Researcher: The target is a bacterial response regulator, with this sequence: MTKLLIVEDNAFNRDMLGRRLQNRGYTLCYAETGEAALDIAQRELPDLVLMDIGLGDGIDGLETTRRLKHIPATSRMPVIALTAHALASDRERSLEAGCSDYDTKPVDMPRLLAKIEALLPAVGN

The starting minibinder is: GNLEEVERIERELERALNDPRMSAYRKLQILNQLYSRAKRAKRRMRERGEDRSRAERLLEELKRLIPILGFRVAAEQQ

The predicted pose of the binder on its target:
Amino acid sequence: MTKLLIVEDNAFNRDMLGRRLQNRGYTLCYAETGEAALDIAQRELPDLVLMDIGLGDGIDGLETTRRLKHIPATSRMPVIALTAHALASDRERSLEAGCSDYDTKPVDMPRLLAKIEALLPAVGN
Amino acid sequence: GNLEEVERIERELERALNDPRMSAYRKLQILNQLYSRAKRAKRRMRERGEDRSRAERLLEELKRLIPILGFRVAAEQQ
Repeated sequence: MTKLLIVEDNAFNRDMLGRRLQNRGYTLCYAETGEAALDIAQRELPDLVLMDIGLGDGIDGLETTRRLKHIPATSRMPVIALTAHALASDRERSLEAGCSDYDTKPVDMPRLLAKIEALLPAVGN
Repeated sequence: GNLEEVERIERELERALNDPRMSAYRKLQILNQLYSRAKRAKRRMRERGEDRSRAERLLEELKRLIPILGFRVAAEQQ
């Protein structure tokens, strides 16, 4: 079963996204900060990370992504950046940090699901 | 400066909430954008040793409002 990590400091945004993905058959784990995400990703070994770029306290989402990519256990995990802003500079910075794709908030579920599926290994379902 | 940005965010929030023609979805988009900007302003204030209390109050207000609009949007999508 595919496991996703949601990194989001806003409880409503985190819980709503998690429930909608869970209803689509994913297993979820959650982090509220970048530091927690580093720890949880290494323990839970998710198949993909949904990373809020604008994490409030601690290291931000781009720095968190850079660190994930430097840890062997997590370096191959695809990361989709989630941003409230769709500026070209945000996309460029996300790619430079090692994100595999990006999307906007509030989440458009069909679009996000397509991006998730595109980044996961081919599975027989 | 950073305080001026917090004040701009406050005004944009008030305008969005009071606009009767704006959909709940568009308001939620704006609130998420304002939340991101407020977090960034707070971070810059912390880095500069500036008083962050106004930004913190703004963030708490946005944390309260986002679920309200989020539930309204979810209801409209059903």

Modeller: Every structure here, and every verdict on whether binding rises, falls or holds, is computed rather than measured.

Researcher: The first round is P67V. Binder Pro67, in helix 3, rests against target Phe12. How does binding shift, if at all?

Modeller: It is predicted to shift downward, so the start remains the baseline. The variant can't be placed reliably on the target, which leaves no contacts to explain the drop.

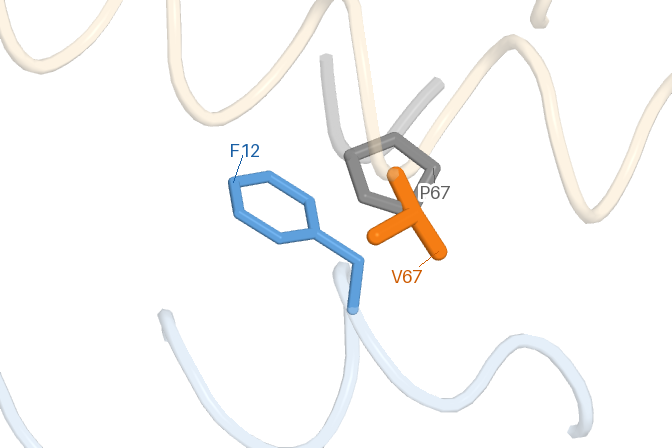
P67V beside target Phe12, with the old side chain gray, the new one orange and target residues blue. Throughout, dashed lines are the polar contacts of just the one model drawn; the description keeps to bonds found in a majority of the models.

Researcher: Binder Gly70, also in helix 3, only grazes target Phe12. Predict the direction in which G70H shifts affinity.

Modeller: Upward; predicted affinity rises, and G70H joins the baseline. His70 lies against target Phe12 and Met16, probably covering hydrophobic surface that glycine leaves open. The gain comes even though binder Asn32, Tyr35 and Arg43 lose hydrogen bonds to target Asn13, Asp9 and the Gly56 backbone, respectively.

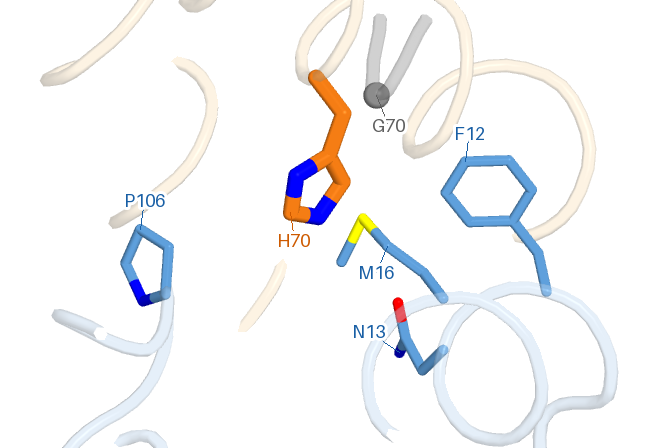
G70H with target Phe12, Asn13, Met16 and Pro106.

Researcher: In helix 2, binder Tyr25 leans on target Pro106. Quick check on Y25L: gain, loss, or wash?

Modeller: A predicted wash, so Tyr25 stays. Leucine hardly reaches the proline, which suggests that close contact from this position adds little.

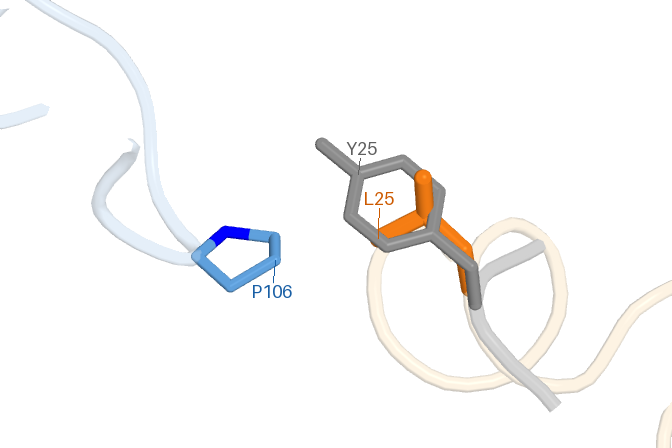
Y25L beside target Pro106.

Researcher: Y25W puts a larger ring at that same contact with target Pro106. Does binding shift?

Modeller: It doesn't shift appreciably in the prediction, and the baseline stands. Tryptophan keeps the proline contact. Elsewhere, binder Arg43 regains its hydrogen bond to the target Gly56 backbone, while binder Lys42 loses its salt bridge to target Asp57. Position 25 seems tolerant of different hydrophobic shapes.

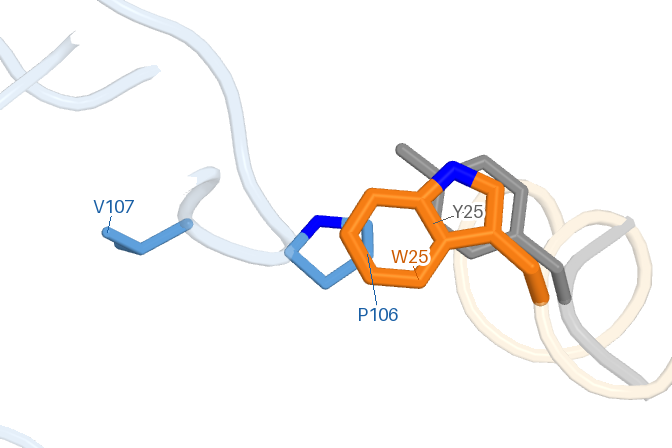
Y25W with target Pro106 and Val107.

Researcher: Binder Lys39, in helix 2, forms salt bridges with target Asp9 and Asp52, hydrogen-bonds to the Gly54 backbone and touches Gly56. Which way does K39R move affinity?

Modeller: Downward; affinity is expected to drop, so lysine stays. Arginine keeps those interactions and adds packing against target Asp9 and Gly54, but its charge comes close to target Lys105. Repulsion there may make the larger cationic group a poorer fit.

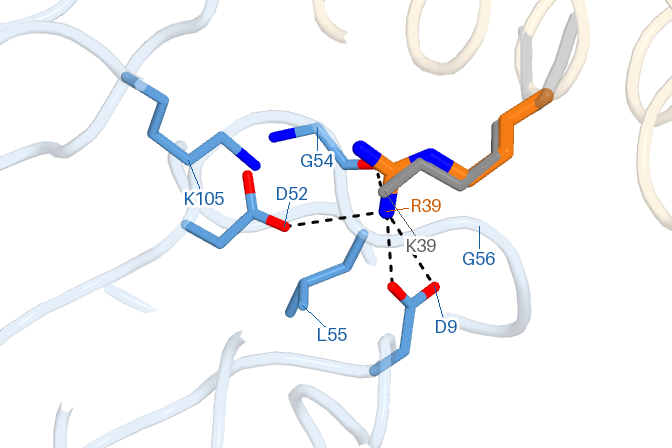
K39R among target Asp9, Asp52, Gly54, Gly56 and Lys105.

Researcher: Binder His70 covers target Phe12 and Met16. Is H70E a gain, a loss, or a wash?

Modeller: A computed loss, and His70 is kept. Glutamate still meets target Met16 but lets go of Phe12. A carboxylate is costly to strip of water, so it probably suits this hydrophobic patch poorly.

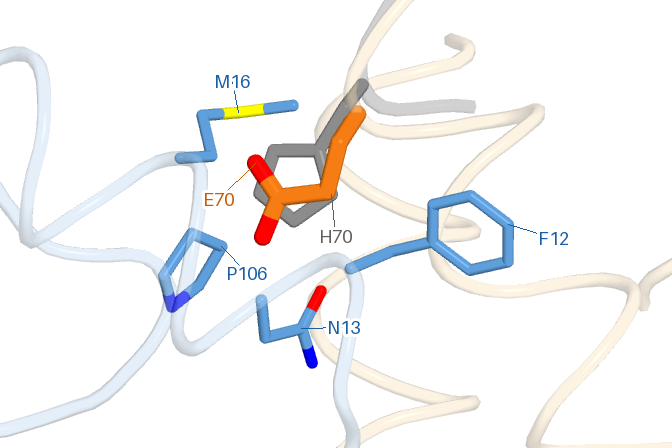
H70E with target Phe12, Asn13, Met16 and Pro106.

Researcher: Back to binder Pro67, against target Phe12. Can you tell me how binding shifts with P67I?

Modeller: Modelled binding shifts downward, so proline remains. Isoleucine still contacts target Phe12, but binder His70 leaves target Met16 and hydrogen-bonds to Asn13. Since valine also fares worse, branched side chains may disturb a local fit that the compact proline ring allows.

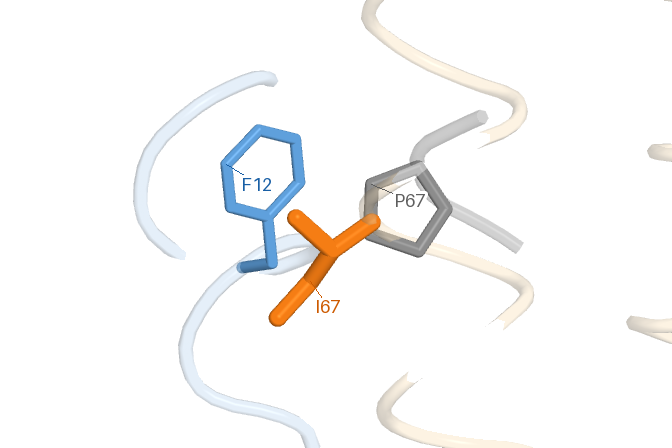
P67I beside target Phe12.

Researcher: Binder Arg46, in helix 2, makes a salt bridge with target Asp57. Predict the direction for R46K.

Modeller: Neither direction; predicted affinity is about unchanged, and Arg46 stays. Lysine has no lasting contact with the target, so that bridge appears to contribute little, perhaps because water competes well for both charges.

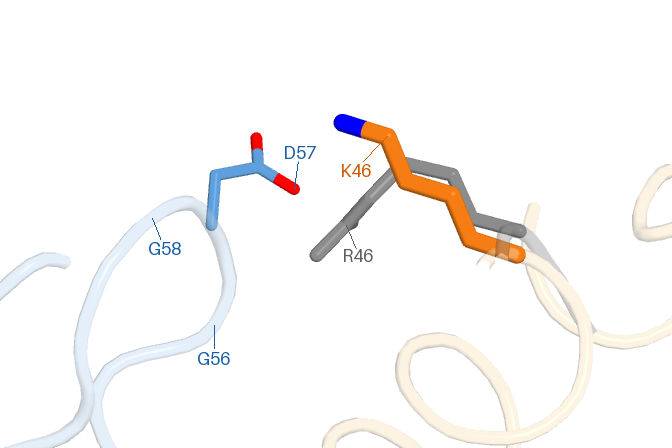
R46K with target Gly56, Asp57 and Gly58.

Researcher: K39T swaps the binder lysine that pairs with target Asp9 and Asp52 for a short, neutral residue. Gain, loss, or wash?

Modeller: A predicted loss, leaving the baseline as it is. Threonine touches target Gly56, but both salt bridges and the Gly54 hydrogen bond are gone. Binder Arg43 picks up a bond to the target Gly56 backbone, apparently too little to replace a positive charge between the aspartates.

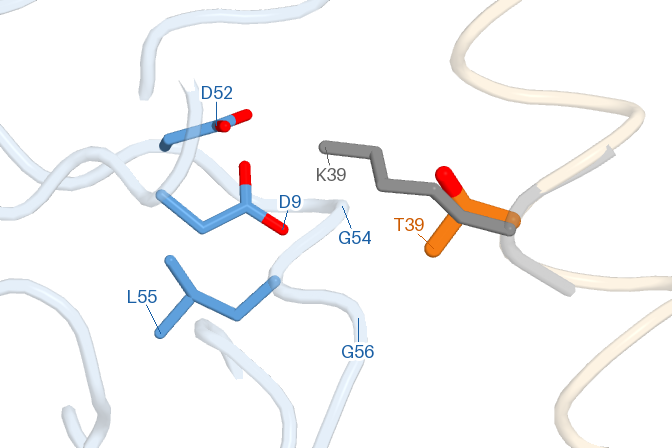
K39T among target Asp9, Asp52, Gly54 and Gly56.

Researcher: Binder Tyr35, in helix 2, lies against target Asn10 and hydrogen-bonds to it. How does binding respond to Y35K?

Modeller: It is predicted to shift sharply downward, so Tyr35 is retained. No dependable bound arrangement emerges. A flexible lysine may be unable to replace the ring's packing and its well-placed hydroxyl, but that is inferred from the tyrosine's contacts alone.

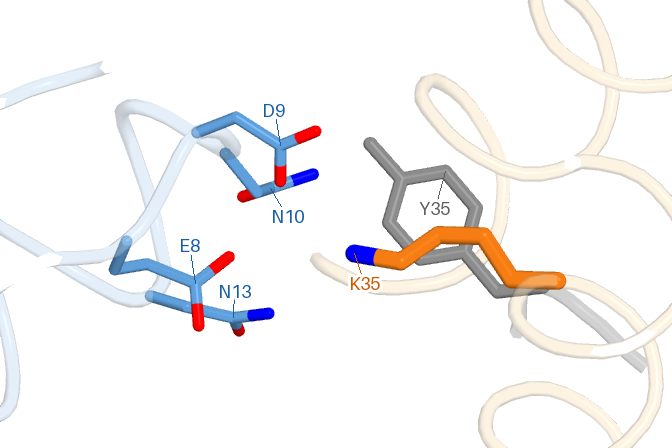
Y35K with target Glu8, Asp9, Asn10 and Asn13.

Researcher: Binder Leu31, in helix 2, makes no consistent contact with the target. In which direction does L31V take affinity?

Modeller: Upward; computed affinity rises, and the baseline becomes G70H+L31V. Valine doesn't engage the target either, so the contacts don't explain this. An effect on how the binder's helices settle together is only a possibility.

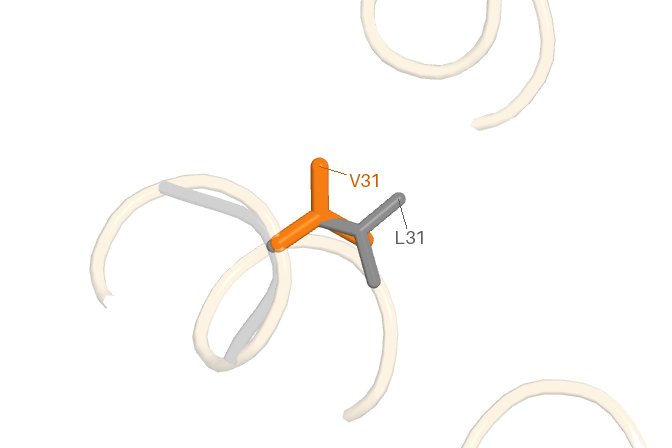
L31V, with no target residue near enough to be drawn.

Researcher: This round is H70N, at the binder histidine lying over target Phe12 and Met16. Gain, loss, or wash?

Modeller: A wash in the prediction, so His70 carries on. Asparagine keeps both contacts. Taken with glycine and glutamate, this suggests that the position needs a largely neutral side chain reaching both target residues, with or without a ring.

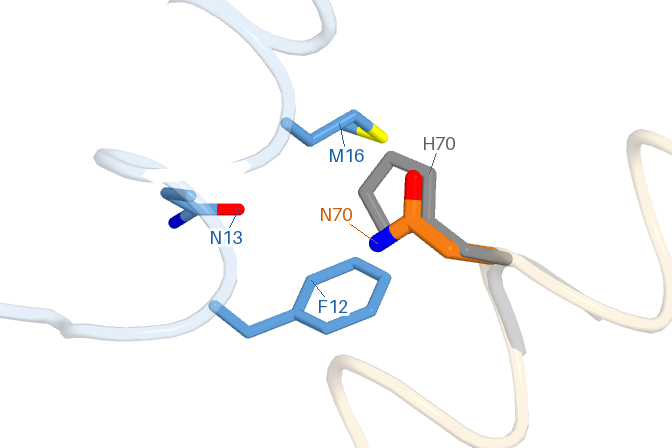
H70N with target Phe12, Asn13 and Met16.

Researcher: Binder Lys39 still bridges target Asp9 and Asp52 and sits against Gly54 and Gly56. What shift, if any, comes with K39Y?

Modeller: A large downward one in predicted binding, and Lys39 stays. The complex is too uncertain to read contacts from. Tyrosine removes the charge, as threonine does, and its bulk may also crowd the acidic site, which could account for the steeper fall.

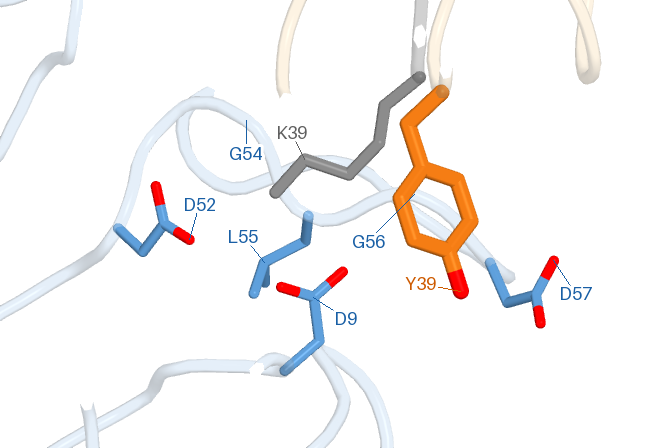
K39Y among target Asp9, Asp52 and the loop from Gly54 to Asp57.

Researcher: Binder Asn32, in helix 2, just brushes target Asn13, Ala84, Lys105 and Pro106. Predict the direction for N32Y.

Modeller: Upward; predicted affinity rises greatly, and N32Y enters the baseline. Tyr32 hydrogen-bonds to target Asn13 and fits against Asn13, Lys105 and Pro106. The ring probably fills space that asparagine leaves empty while giving its hydroxyl a polar partner. Binder Tyr35 also recovers its hydrogen bond to target Asn10, which comes and goes between models, and binder Ile66 now meets target Phe12.

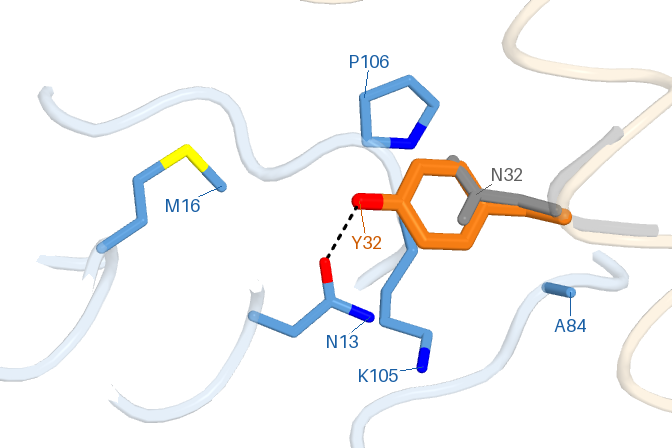
N32Y with target Asn13, Met16, Ala84, Lys105 and Pro106.

Researcher: Binder Arg43, in helix 2, hydrogen-bonds to the backbone of target Leu55 and Gly58 and touches Asp60. Quick check on R43K: gain, loss, or wash?

Modeller: A modelled wash, so arginine stays. Lysine keeps only the bond to target Gly58, implying that arginine's other contacts with this loop are dispensable.

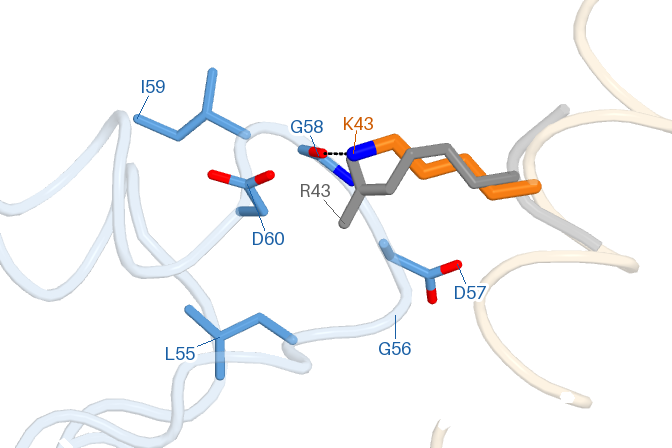
R43K beside the target loop from Leu55 to Asp60.

Researcher: R43W replaces that same arginine, with its backbone bonds to target Leu55 and Gly58. Does binding shift?

Modeller: It isn't predicted to shift much, and the baseline holds. Tryptophan rests on target Asp57 and Gly58 instead. Binder Gln33 and Arg40 gain hydrogen bonds to the backbone of target Ala84 and Leu55, respectively, and binder Lys39 adds packing against target Asp9. These may offset the lost bonds, and a charge at position 43 seems optional.

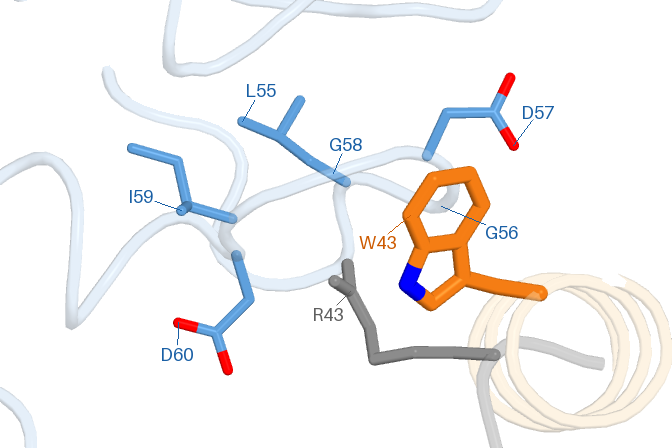
R43W beside the target loop from Leu55 to Asp60.

Researcher: Binder Lys63, in helix 3, makes only glancing contact with target Asn10. Which way does K63L send affinity?

Modeller: Downward; expected affinity drops steeply, so Lys63 remains. Leucine presses against target Asn10, and binder Tyr35 loses its hydrogen bond to that residue. A nonpolar group may be crowding an amide that needs polar partners, though this alone may not explain so large a drop.

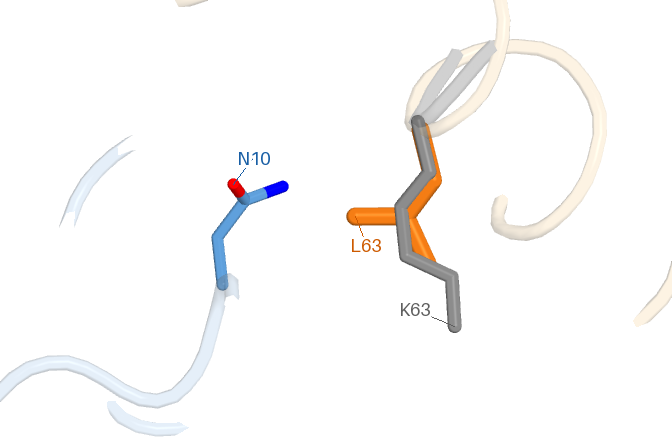
K63L beside target Asn10.

Researcher: R52E reverses the charge of binder Arg52, a helix 3 residue with no persistent target contact. Gain, loss, or wash?

Modeller: A computed wash, and the swap isn't kept. Glutamate also stays clear of the target, presumably why the charge matters so little.

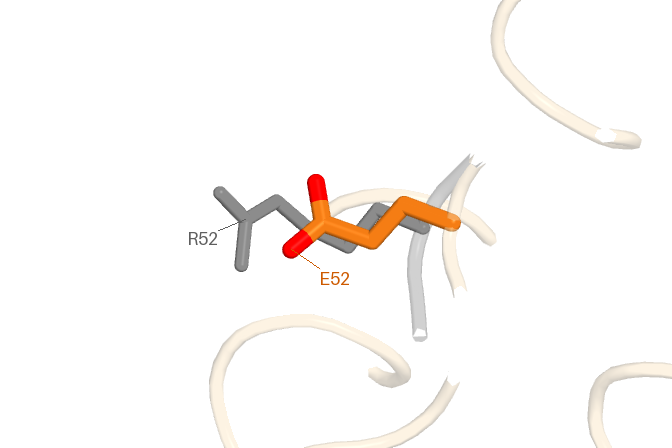
R52E, with no target residue close enough to appear.

Researcher: Binder Ser36, in helix 2, lightly touches target Ala84 and His85. How does binding shift, if at all, with S36D?

Modeller: Predicted binding stays about level, so serine is retained. The new aspartate sits near the like charge of target Asp52, while binder Gln33 gains a hydrogen bond to the target Ala84 backbone. The two effects may roughly cancel.

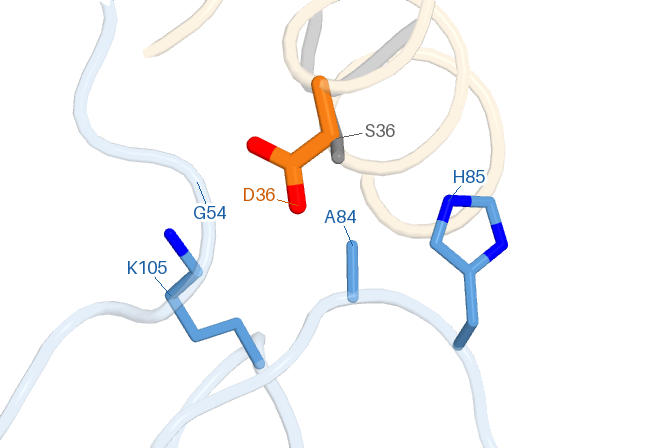
S36D with target Gly54, Ala84, His85 and Lys105.

Researcher: Which design comes out best overall?

Modeller: G70H+L31V+N32Y, which is predicted to bind far better than the start and has a confidently modelled interface. Its sequence is: GNLEEVERIERELERALNDPRMSAYRKLQIVYQLYSRAKRAKRRMRERGEDRSRAERLLEELKRLIPILHFRVAAEQQ

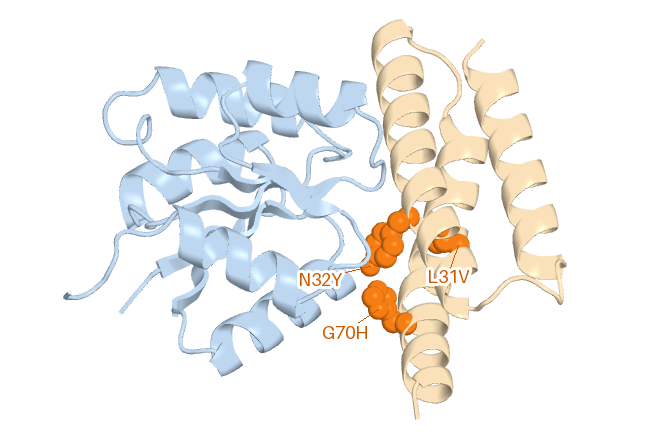
The whole final complex, with the target pale blue, the binder pale orange and the side chains that differ from the start as orange spheres.

Researcher: What does this target want from a binder?

Modeller: The predictions favor an interface carried by binder positions 32, 35 and 39 on helix 2. Tyrosine at 32 spans target Asn13, Lys105 and Pro106, and tyrosine at 35 hydrogen-bonds to target Asn10. Lysine at 39 brings a slender, positive side chain to target Asp9 and Asp52, and outranks arginine, threonine and tyrosine.

On helix 3, they favor covering target Phe12 and Met16 with histidine or asparagine at binder position 70, while binder Ile66 and Pro67 add contact with the phenylalanine. Valine is preferred to leucine at binder position 31, for reasons the contacts don't reveal. Binder positions 25, 36, 43, 46 and 52 tolerate the swaps tried, even where a salt bridge or hydrogen bond disappears.

In the binder, the predictions argue against glycine or glutamate at 70 and valine or isoleucine at 67, and most strongly against lysine at 35, tyrosine at 39 and leucine in place of Lys63.